Student: The target is an SbsA Ig-like domain-containing protein from Spirochaetota, possibly just one domain of it: MPAVAVSPAENTTVSYKSKVILTFTEPMNSGSIESSFSLKDNLGNLITGVLSFDSEKKIFTFTPSSLTAEKTYTAKIVKEAKDLNGNMLASDKTWTFTTDSTSNIYGDPEAVFGITRYGN

The starting design is a 64-residue minibinder: DSFLANLDDDPNVRLIAEPAFEQIEDARKNGGDPRPVVENFIEIAKFAGFEELVEFLEEYLKSL

Folding the sequences together gives this model.
């Protein structure tokens, strides 16, 4: 039975340039993911974009055509999303995230993680 | 760090690592707490089976 972890996480604020990422515990049927995933704005309008995936079909990335800063979006993957054997998710998953106006979509590892892992 | 130095060699890991770094940076720039973002990406990396990324993020979380 497949399980999914998602980004951006529920109740987080991220750049308006952000993508939505679905990561599954096993390879999935890509057509089923495309038909099962949606992103909507706060008025219920469907956000258009491109769905892509890695070579193993475990990591799916939805790249919106555009998002507006300082808005809340609702993402959903319905349980009918299937692995390669036709097994479904245990349940629908719906979550929200908020965008800010940050335009730097390319995190700098040195700035983020500092000089040393000892961090104390 | 050898993980960061080898990241360019693994495009599948980069699909997770790059958004993680971006969201952590965004949280820190806005005066927020990056720990929920880090915890989320630890789970994501575990689902994907990226053990070195899990270890890197867990060590970072401890430093916060």
């Amino acid at each position: 039975m497949p399980a999914v972890a998602v980004s951006p996480a529920e109740n987080t604020t991220v750049s308006y340039k952000s993508k939505v990422i679905l990561t599954f515990t096993e390879p999935m049927n890509s057509g089923s993911i495309e038909s099962s995933f949606s992103l909507k704005d706060n008025l219920g309008n469907l956000i258009t974009g491109v769905l892509s995936f890695d070579s193993e079909k475990k990591i799916f990335t939805f790249t919106p055509s555009s998002l507006t800063a300082e808005k809340t979006y609702t993402a959903k993957i319905v349980k009918e999303a299937k692995d390669l054997n036709g097994n479904m998710l245990a349940s629908d998953k719906t979550w929200t995230f908020t965008t800010d106006s940050t335009s730097n979509i390319y995190g700098d590892p040195e700035a983020v993680f500092g000089i040393t892992r000892y961090g104390n | 760090d050898s993980f960061l130095a080898n990241l360019d060699d693994d495009p599948n890991v980069r699909l997770i690592a790059e958004p993680a770094f971006e969201q952590i940076e965004d949280a820190r720039k806005n005066g927020g707490d990056p720990r929920p973002v880090v915890e989320n990406f630890i789970e994501i990396a575990k689902f994907a089976g990226f053990e070195e990324l899990v270890e890197f993020l867990e060590e970072y979380l401890k430093s916060l």

How does it sit on the target?

Tutor: Every structure and binding outcome here is a computational prediction, and none comes from an experiment. Binder helix 2 runs along much of the site: L15 and I16 rest on target I59, F21 lies against target P109 and F113, and Q23, D26 and R28 make hydrogen bonds. From helix 3, binder N40, I44 and F47 cover the region around target A5, V6 and T23. From helix 4, binder F56 and Y60 meet target F113.

Student: Do the binder substitutions R28->L, I44->F and E59->D strengthen or weaken the complex?

Tutor: They are predicted to weaken it greatly, so the starting design stays. Binder R28 normally hydrogen-bonds to the backbone of target V112, which a leucine side chain cannot do. Binder I44 fits against target A5, S7 and T23, where a ring may be too bulky, while binder E59 has no lasting contact. The variant cannot be placed reliably, so these reasons are inferences.

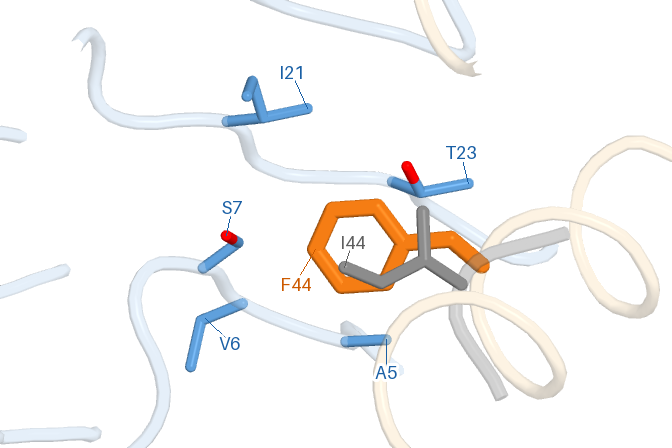
Binder I44->F near target A5, S7 and T23, with the old side chain gray, the new one orange and target residues blue. Throughout, dashed lines are the polar contacts of just the one model drawn; the discussion ignores those that don't recur across predictions.

Student: Would swapping the starting design for the variant with I16->N and R28->M improve our hit?

Tutor: No, a large setback is predicted, with no dependable binding position. Asparagine puts a polar group where binder I16 touches the hydrophobic target I59, and methionine cannot replace the arginine's bond to target V112. Either loss could matter.

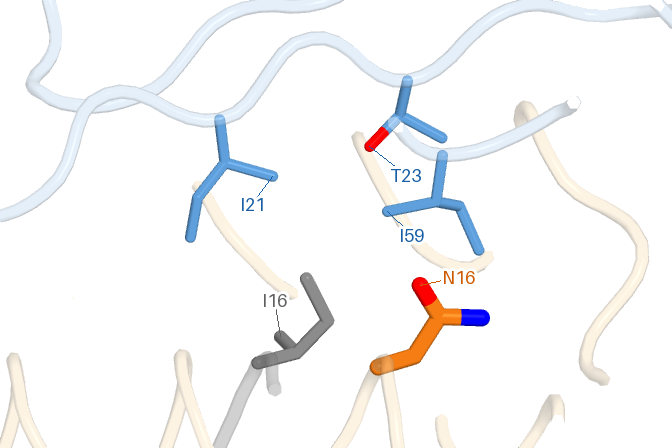
Binder I16->N beside target I21, T23 and I59.

Student: If we introduce E25->Y, A48->M and S63->P, should the binder improve?

Tutor: No, expect a decline. Binder Y25 still touches target V112, and binder M48 settles against target T23, K58 and I59, which alanine only grazes. However, binder E43 and I44 lose contact with target A5, and I44 also leaves target S7. Methionine may push helix 3 outward, and proline, though away from the target, may distort helix 4.

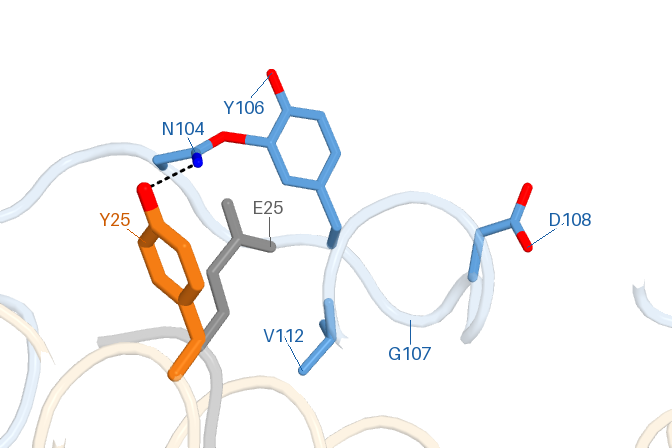
Binder E25->Y with target N104, Y106 and V112.

Student: Might the variant with E43->R and E59->K bind more poorly?

Tutor: No, predicted binding is similar, and neither substitution is kept. Binder position 43 touches target A5 with either charge, and position 59 stays off the interface. Neither seems to need an acid.

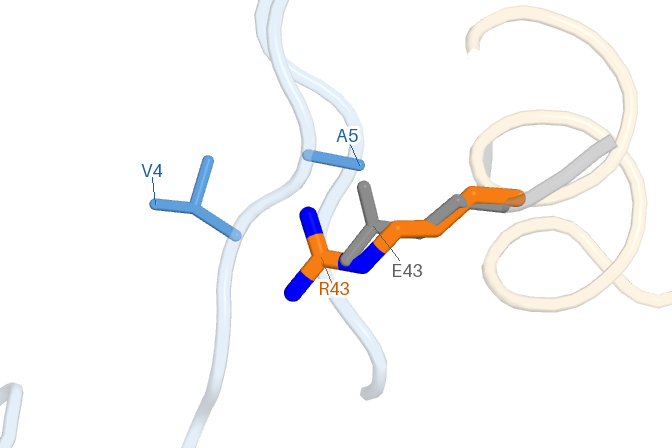
Binder E43->R next to target V4 and A5.

Student: Are R28->E and F47->S likely to hurt the interaction?

Tutor: Yes, severe harm is predicted, and no credible complex emerges. Glutamate cannot donate the hydrogen bond that binder R28 gives target V112. Serine is probably too small to replace binder F47, which spreads over target A3, V4, A5, T23 and T25.

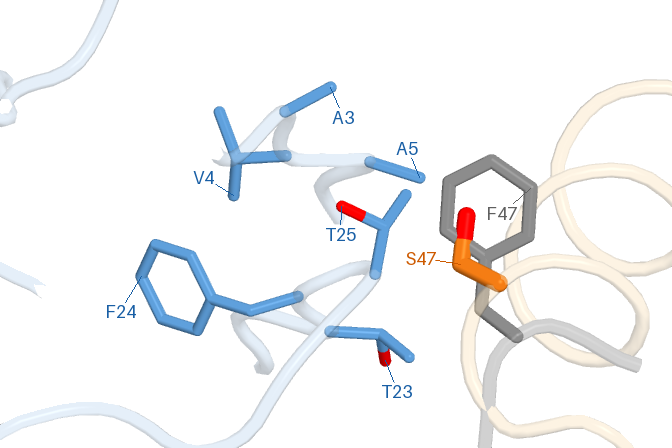
Binder F47->S with target A3, A5, T23 and T25.

Student: Do D1->S, E22->D and F47->I strengthen or weaken the complex?

Tutor: They strengthen it in the prediction, and this becomes the best design so far. Binder E22 simply leans on target Y106, whereas the shorter D22 touches target I105 and hydrogen-bonds to the backbone of target Y106 and G107. Its reach seems to suit that loop. Binder I47 covers target T23, F24 and T25, though the backbone bond to target K58 goes. Position 1 has no stable contact, so the other substitutions are likelier contributors, but neither is isolated.

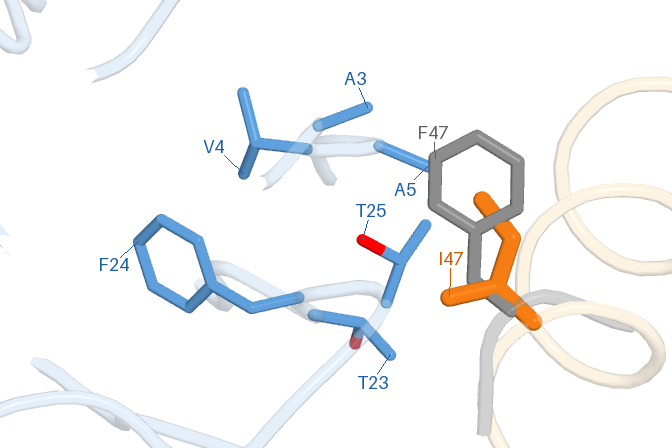
Binder F47->I with target A5, T23, F24 and T25.

Student: Would swapping that design for one that adds E25->S and G32->R improve our hit?

Tutor: Yes, an improvement is predicted, and both join the best design so far. Binder G32, in a loop, offers the target no contact. R32 lies against target T13, hydrogen-bonds to its backbone and forms a salt bridge with target D100. Binder S25 largely withdraws from target V112, and binder N30 takes over from K29 in bonding to target T102. The arginine is an attractive explanation, although the serine may contribute.

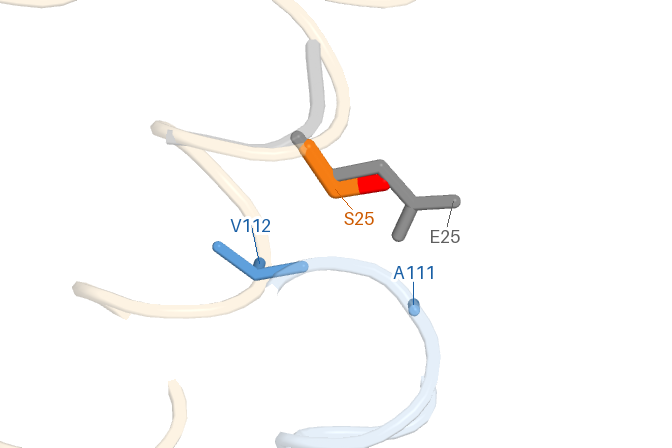
Binder E25->S near target A111 and V112.

Student: If we introduce L15->W, F21->I and N40->Y, should we expect improvement?

Tutor: No, expect a steep decline, with no trustworthy placement. Binder L15 normally meets target D54 and I59, binder F21 covers target G107 through P109 and F113, and binder N40 bonds to the backbone of target V6. The larger rings may crowd their sites, while isoleucine may underfill its own.

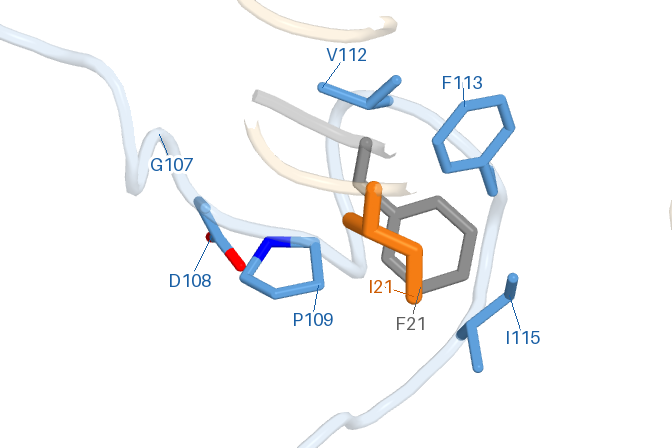
Binder F21->I with target G107, D108, P109 and F113.

Student: Might the variant with D8->E, K29->S and E43->L bind more poorly?

Tutor: No, modelled binding is about the same, and it is not carried forward. Binder E8 now reaches target P109, while binder E18 and F21 lose target G107, perhaps an even trade. Binder L43 keeps the contact with target A5, and S29 gives up only a glancing touch on target N104.

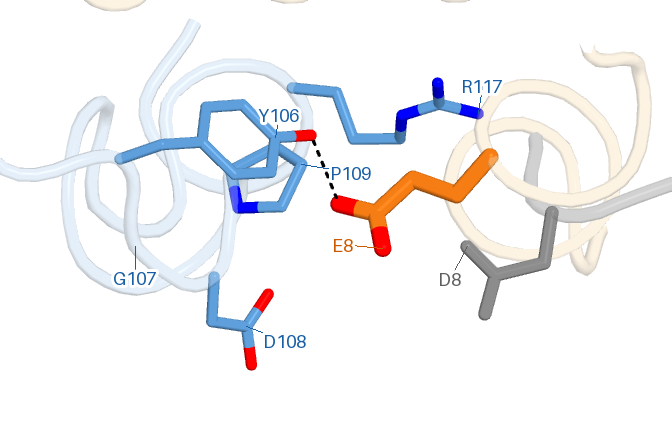
Binder D8->E near target D108, P109 and R117.

Student: Are R14->K and E43->D likely to hurt the interaction?

Tutor: No, it is predicted to stay much the same, so the best design so far stands. Both substitutions preserve charge. Binder position 14 has no persistent contact either way, and the shorter D43 lets go of target A5, suggesting that this contact matters little.

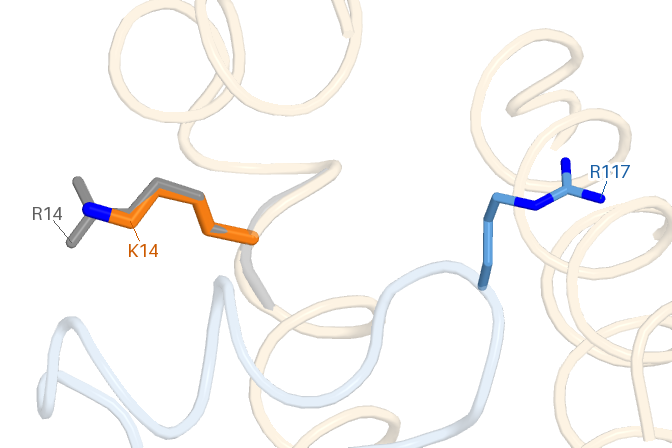
Binder R14->K with target R117.

Student: Do P19->I, Q23->E and R32->G strengthen or weaken the complex?

Tutor: They weaken the computed complex greatly. Binder I19 keeps the contact with target I21, but binder E23 loses the hydrogen bond to target S7 and sits against target P8 and V14, probably poor company for a charge. Glycine also removes the links to target T13 and D100, so several losses may add up.

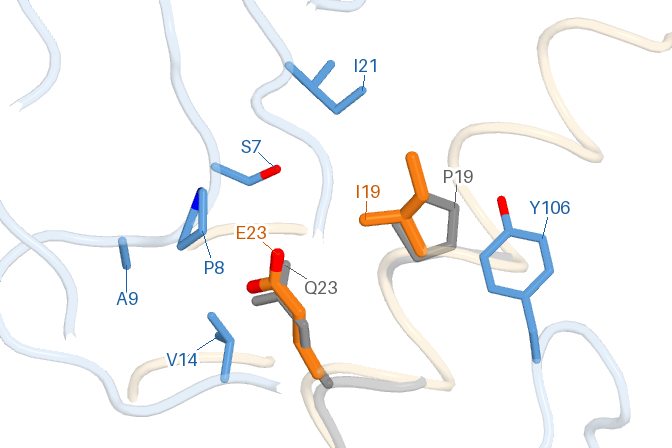
Binder Q23->E and P19->I with target S7, P8, V14 and I21.

Student: Would trading the best design so far for the variant with P19->L and F21->Y be an improvement?

Tutor: No, it is a predicted setback. Binder L19 still meets target I21, but binder Y21 touches target G107 and V112, leaving D108, P109 and F113. Binder L15 and I16 also come away from target I59. Either substitution might be shifting helix 2.

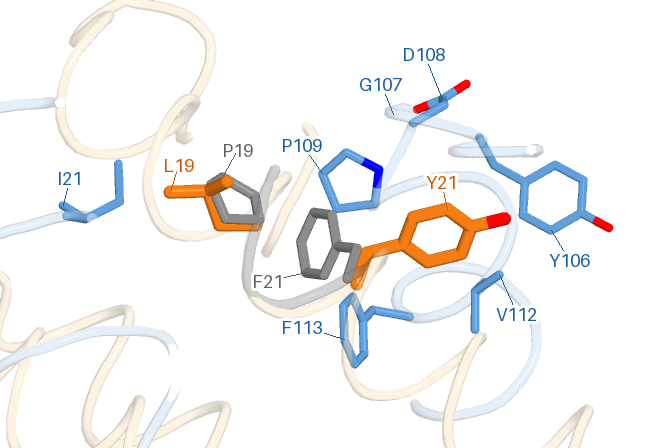
Binder F21->Y and P19->L with target I21, P109, V112 and F113.

Student: With N12->D, F21->Y and R32->Q, should the binder improve?

Tutor: No, a decline is expected. Binder N12 only brushes the target, while D12 gains a hydrogen bond to target S55 but brings its negative charge near target D54. Binder Y21 keeps target F113 and trades G107 through P109 for Y106. Binder Q32 loses target T13 and D100. Each is a plausible cost.

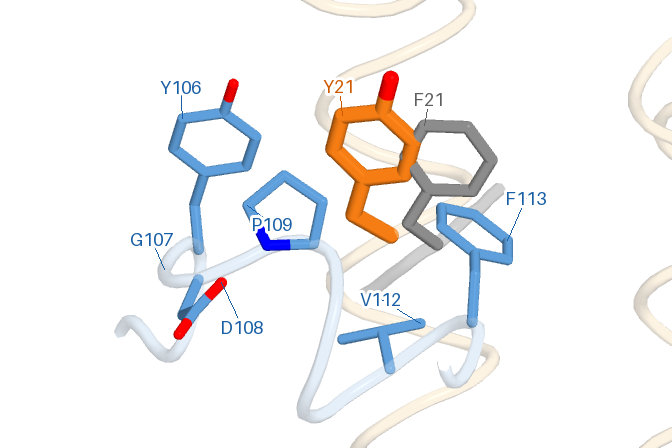
Binder F21->Y with target Y106, P109 and F113.

Student: Might the variant with N40->F and F41->N bind more poorly?

Tutor: Yes, far poorer binding is expected, and its position on the target is uncertain. Phenylalanine cannot make the side-chain hydrogen bond from binder N40 to the backbone of target V6, and asparagine removes the ring resting on target S7. The composition is unchanged, so where each group sits seems to matter.

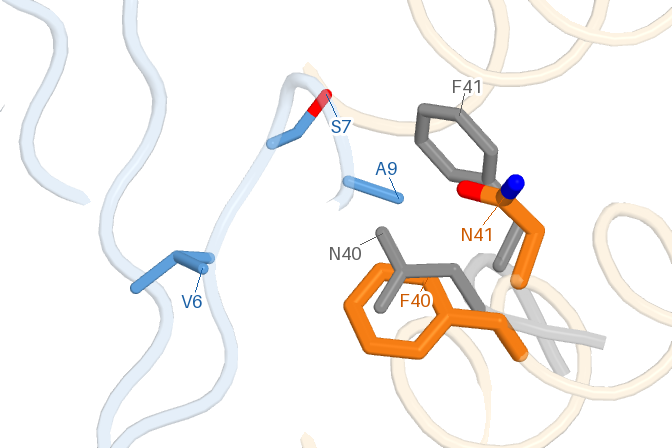
Binder N40->F and F41->N beside target V6, S7 and A9.

Student: Are E43->K, I44->R and A48->W likely to hurt the interaction?

Tutor: Yes, badly, according to the prediction, which finds no convincing fit. Arginine brings a long, charged side chain to where binder I44 meets target A5 and T23. Tryptophan may overfill the space by target T23, K58 and I59. Binder position 43 tolerates other residues, making lysine the weaker suspect.

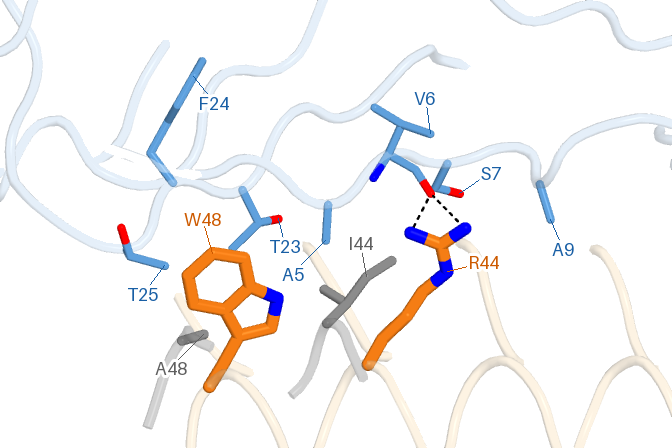
Binder I44->R and A48->W with target A5, S7, T23 and T25.

Student: Do L7->D and N40->F strengthen or weaken the complex?

Tutor: They are predicted to weaken it sharply, leaving no reliable arrangement. The amide that bonds to target V6 is again removed. Binder L7 has no regular target contact, but a charge there could destabilize the binder's fold, so position 40 cannot take all the blame.

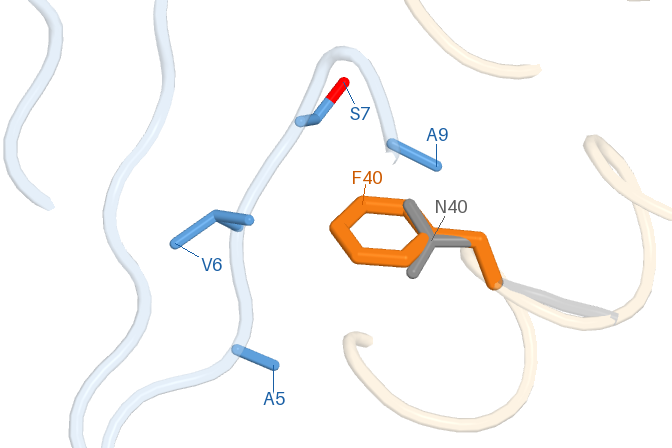
Binder N40->F, laid onto the earlier design's pose, near target V6, S7 and A9.

Student: Would switching to the variant with A5->W, D26->K and Y60->F improve our hit?

Tutor: No, a large setback is predicted. Binder D26 lies near target D100, so lysine looks helpful on charge alone. It bonds to target T102, but the bond to the backbone of target S15 disappears, as does that between binder D22 and target Y106. Binder F60 keeps target F113 but loses V112, and binder W5 stays clear of the target. The lost backbone bonds may outweigh any relief of repulsion.

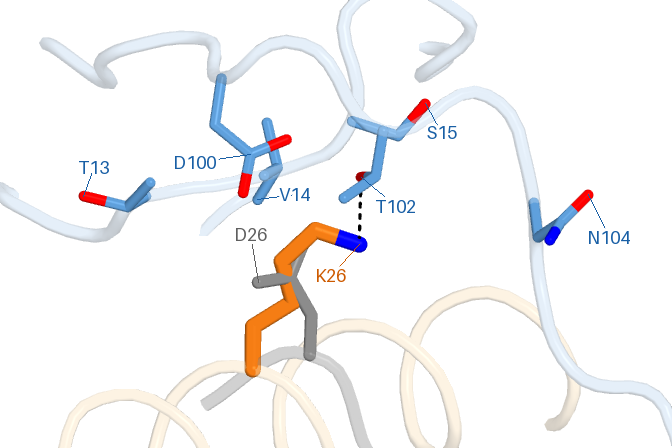
Binder D26->K with target V14, S15, D100 and T102.

Student: If we introduce L7->F, L15->F and F21->Y, should the binder improve?

Tutor: No, expect a decline. Binder F15 adds target F53, and binder Y21 bonds to the backbone of target D108, while binder F7 makes no lasting contact. Yet binder L4 leaves target P109, and binder D22 loses its bond to target Y106. These mixed changes do not clearly explain the result.

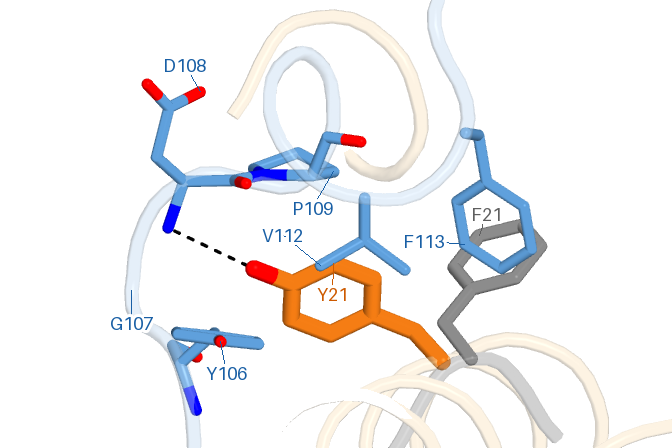
Binder F21->Y with target D108, P109, V112 and F113.

Student: Might the variant with D22->E and R32->Q bind more poorly?

Tutor: Yes, poorer binding is expected. Binder E22 touches target N104 and Y106 without aspartate's backbone hydrogen bonds. Binder Q32 hardly reaches target T13 and has no charge to pair with target D100. This supports the value of binder D22 and R32 without separating them.

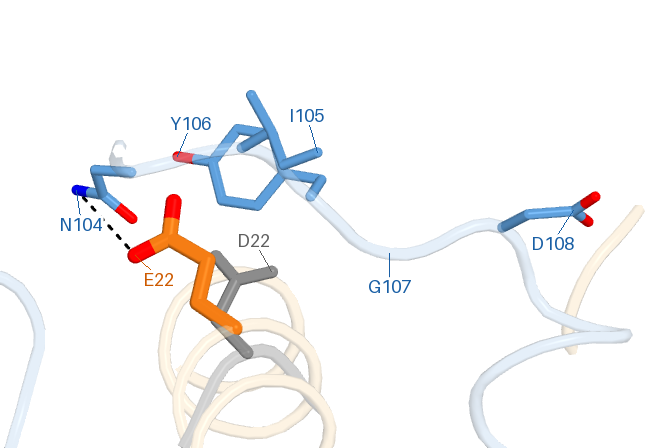
Binder D22->E with target N104, I105, Y106 and G107.

Student: Which design is best overall?

Tutor: The one carrying D1->S, E22->D, E25->S, G32->R and F47->I. Its interface is confidently modelled, and it is predicted to bind better than the start: SSFLANLDDDPNVRLIAEPAFDQISDARKNGRDPRPVVENFIEIAKIAGFEELVEFLEEYLKSL

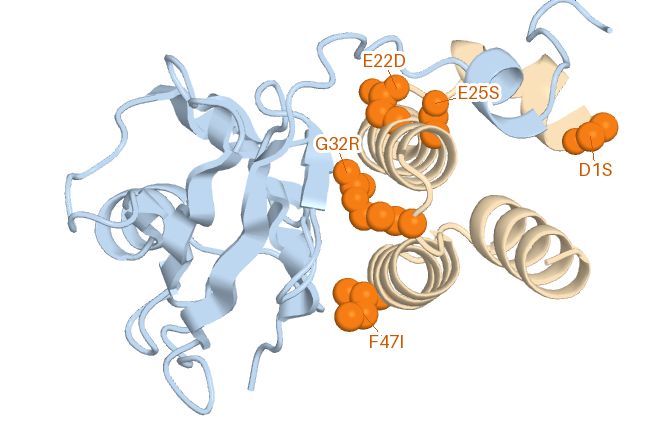
The final complex, with the target pale blue, the binder pale orange and side chains that differ from the start as orange spheres.

Student: What does this target want from a binder?

Tutor: The predictions favor polar side chains that reach its exposed backbone: binder D22 for target Y106 and G107, D26 for target S15, R28 for target V112, N40 for target V6, and R32 for target T13, with a salt bridge to target D100. Binder Q23 adds a neutral hydrogen-bonding partner for target S7. Around these, they favor closely fitting hydrophobic residues: binder F21 on target P109 and F113, L15 and I16 on target I59, and I44 and I47 around target T23. Binder positions 14, 43 and 59 appear more tolerant.

Because the substitutions come in groups, each preference is an inference. Still, the predictions argue against replacing binder R28 or R32, lengthening D22, reversing the charge of D26, or placing tyrosine at 21, a ring at 40 or extra bulk at 44 and 48. They favor preserving the backbone hydrogen bonds and the fit around them over simply adding larger side chains.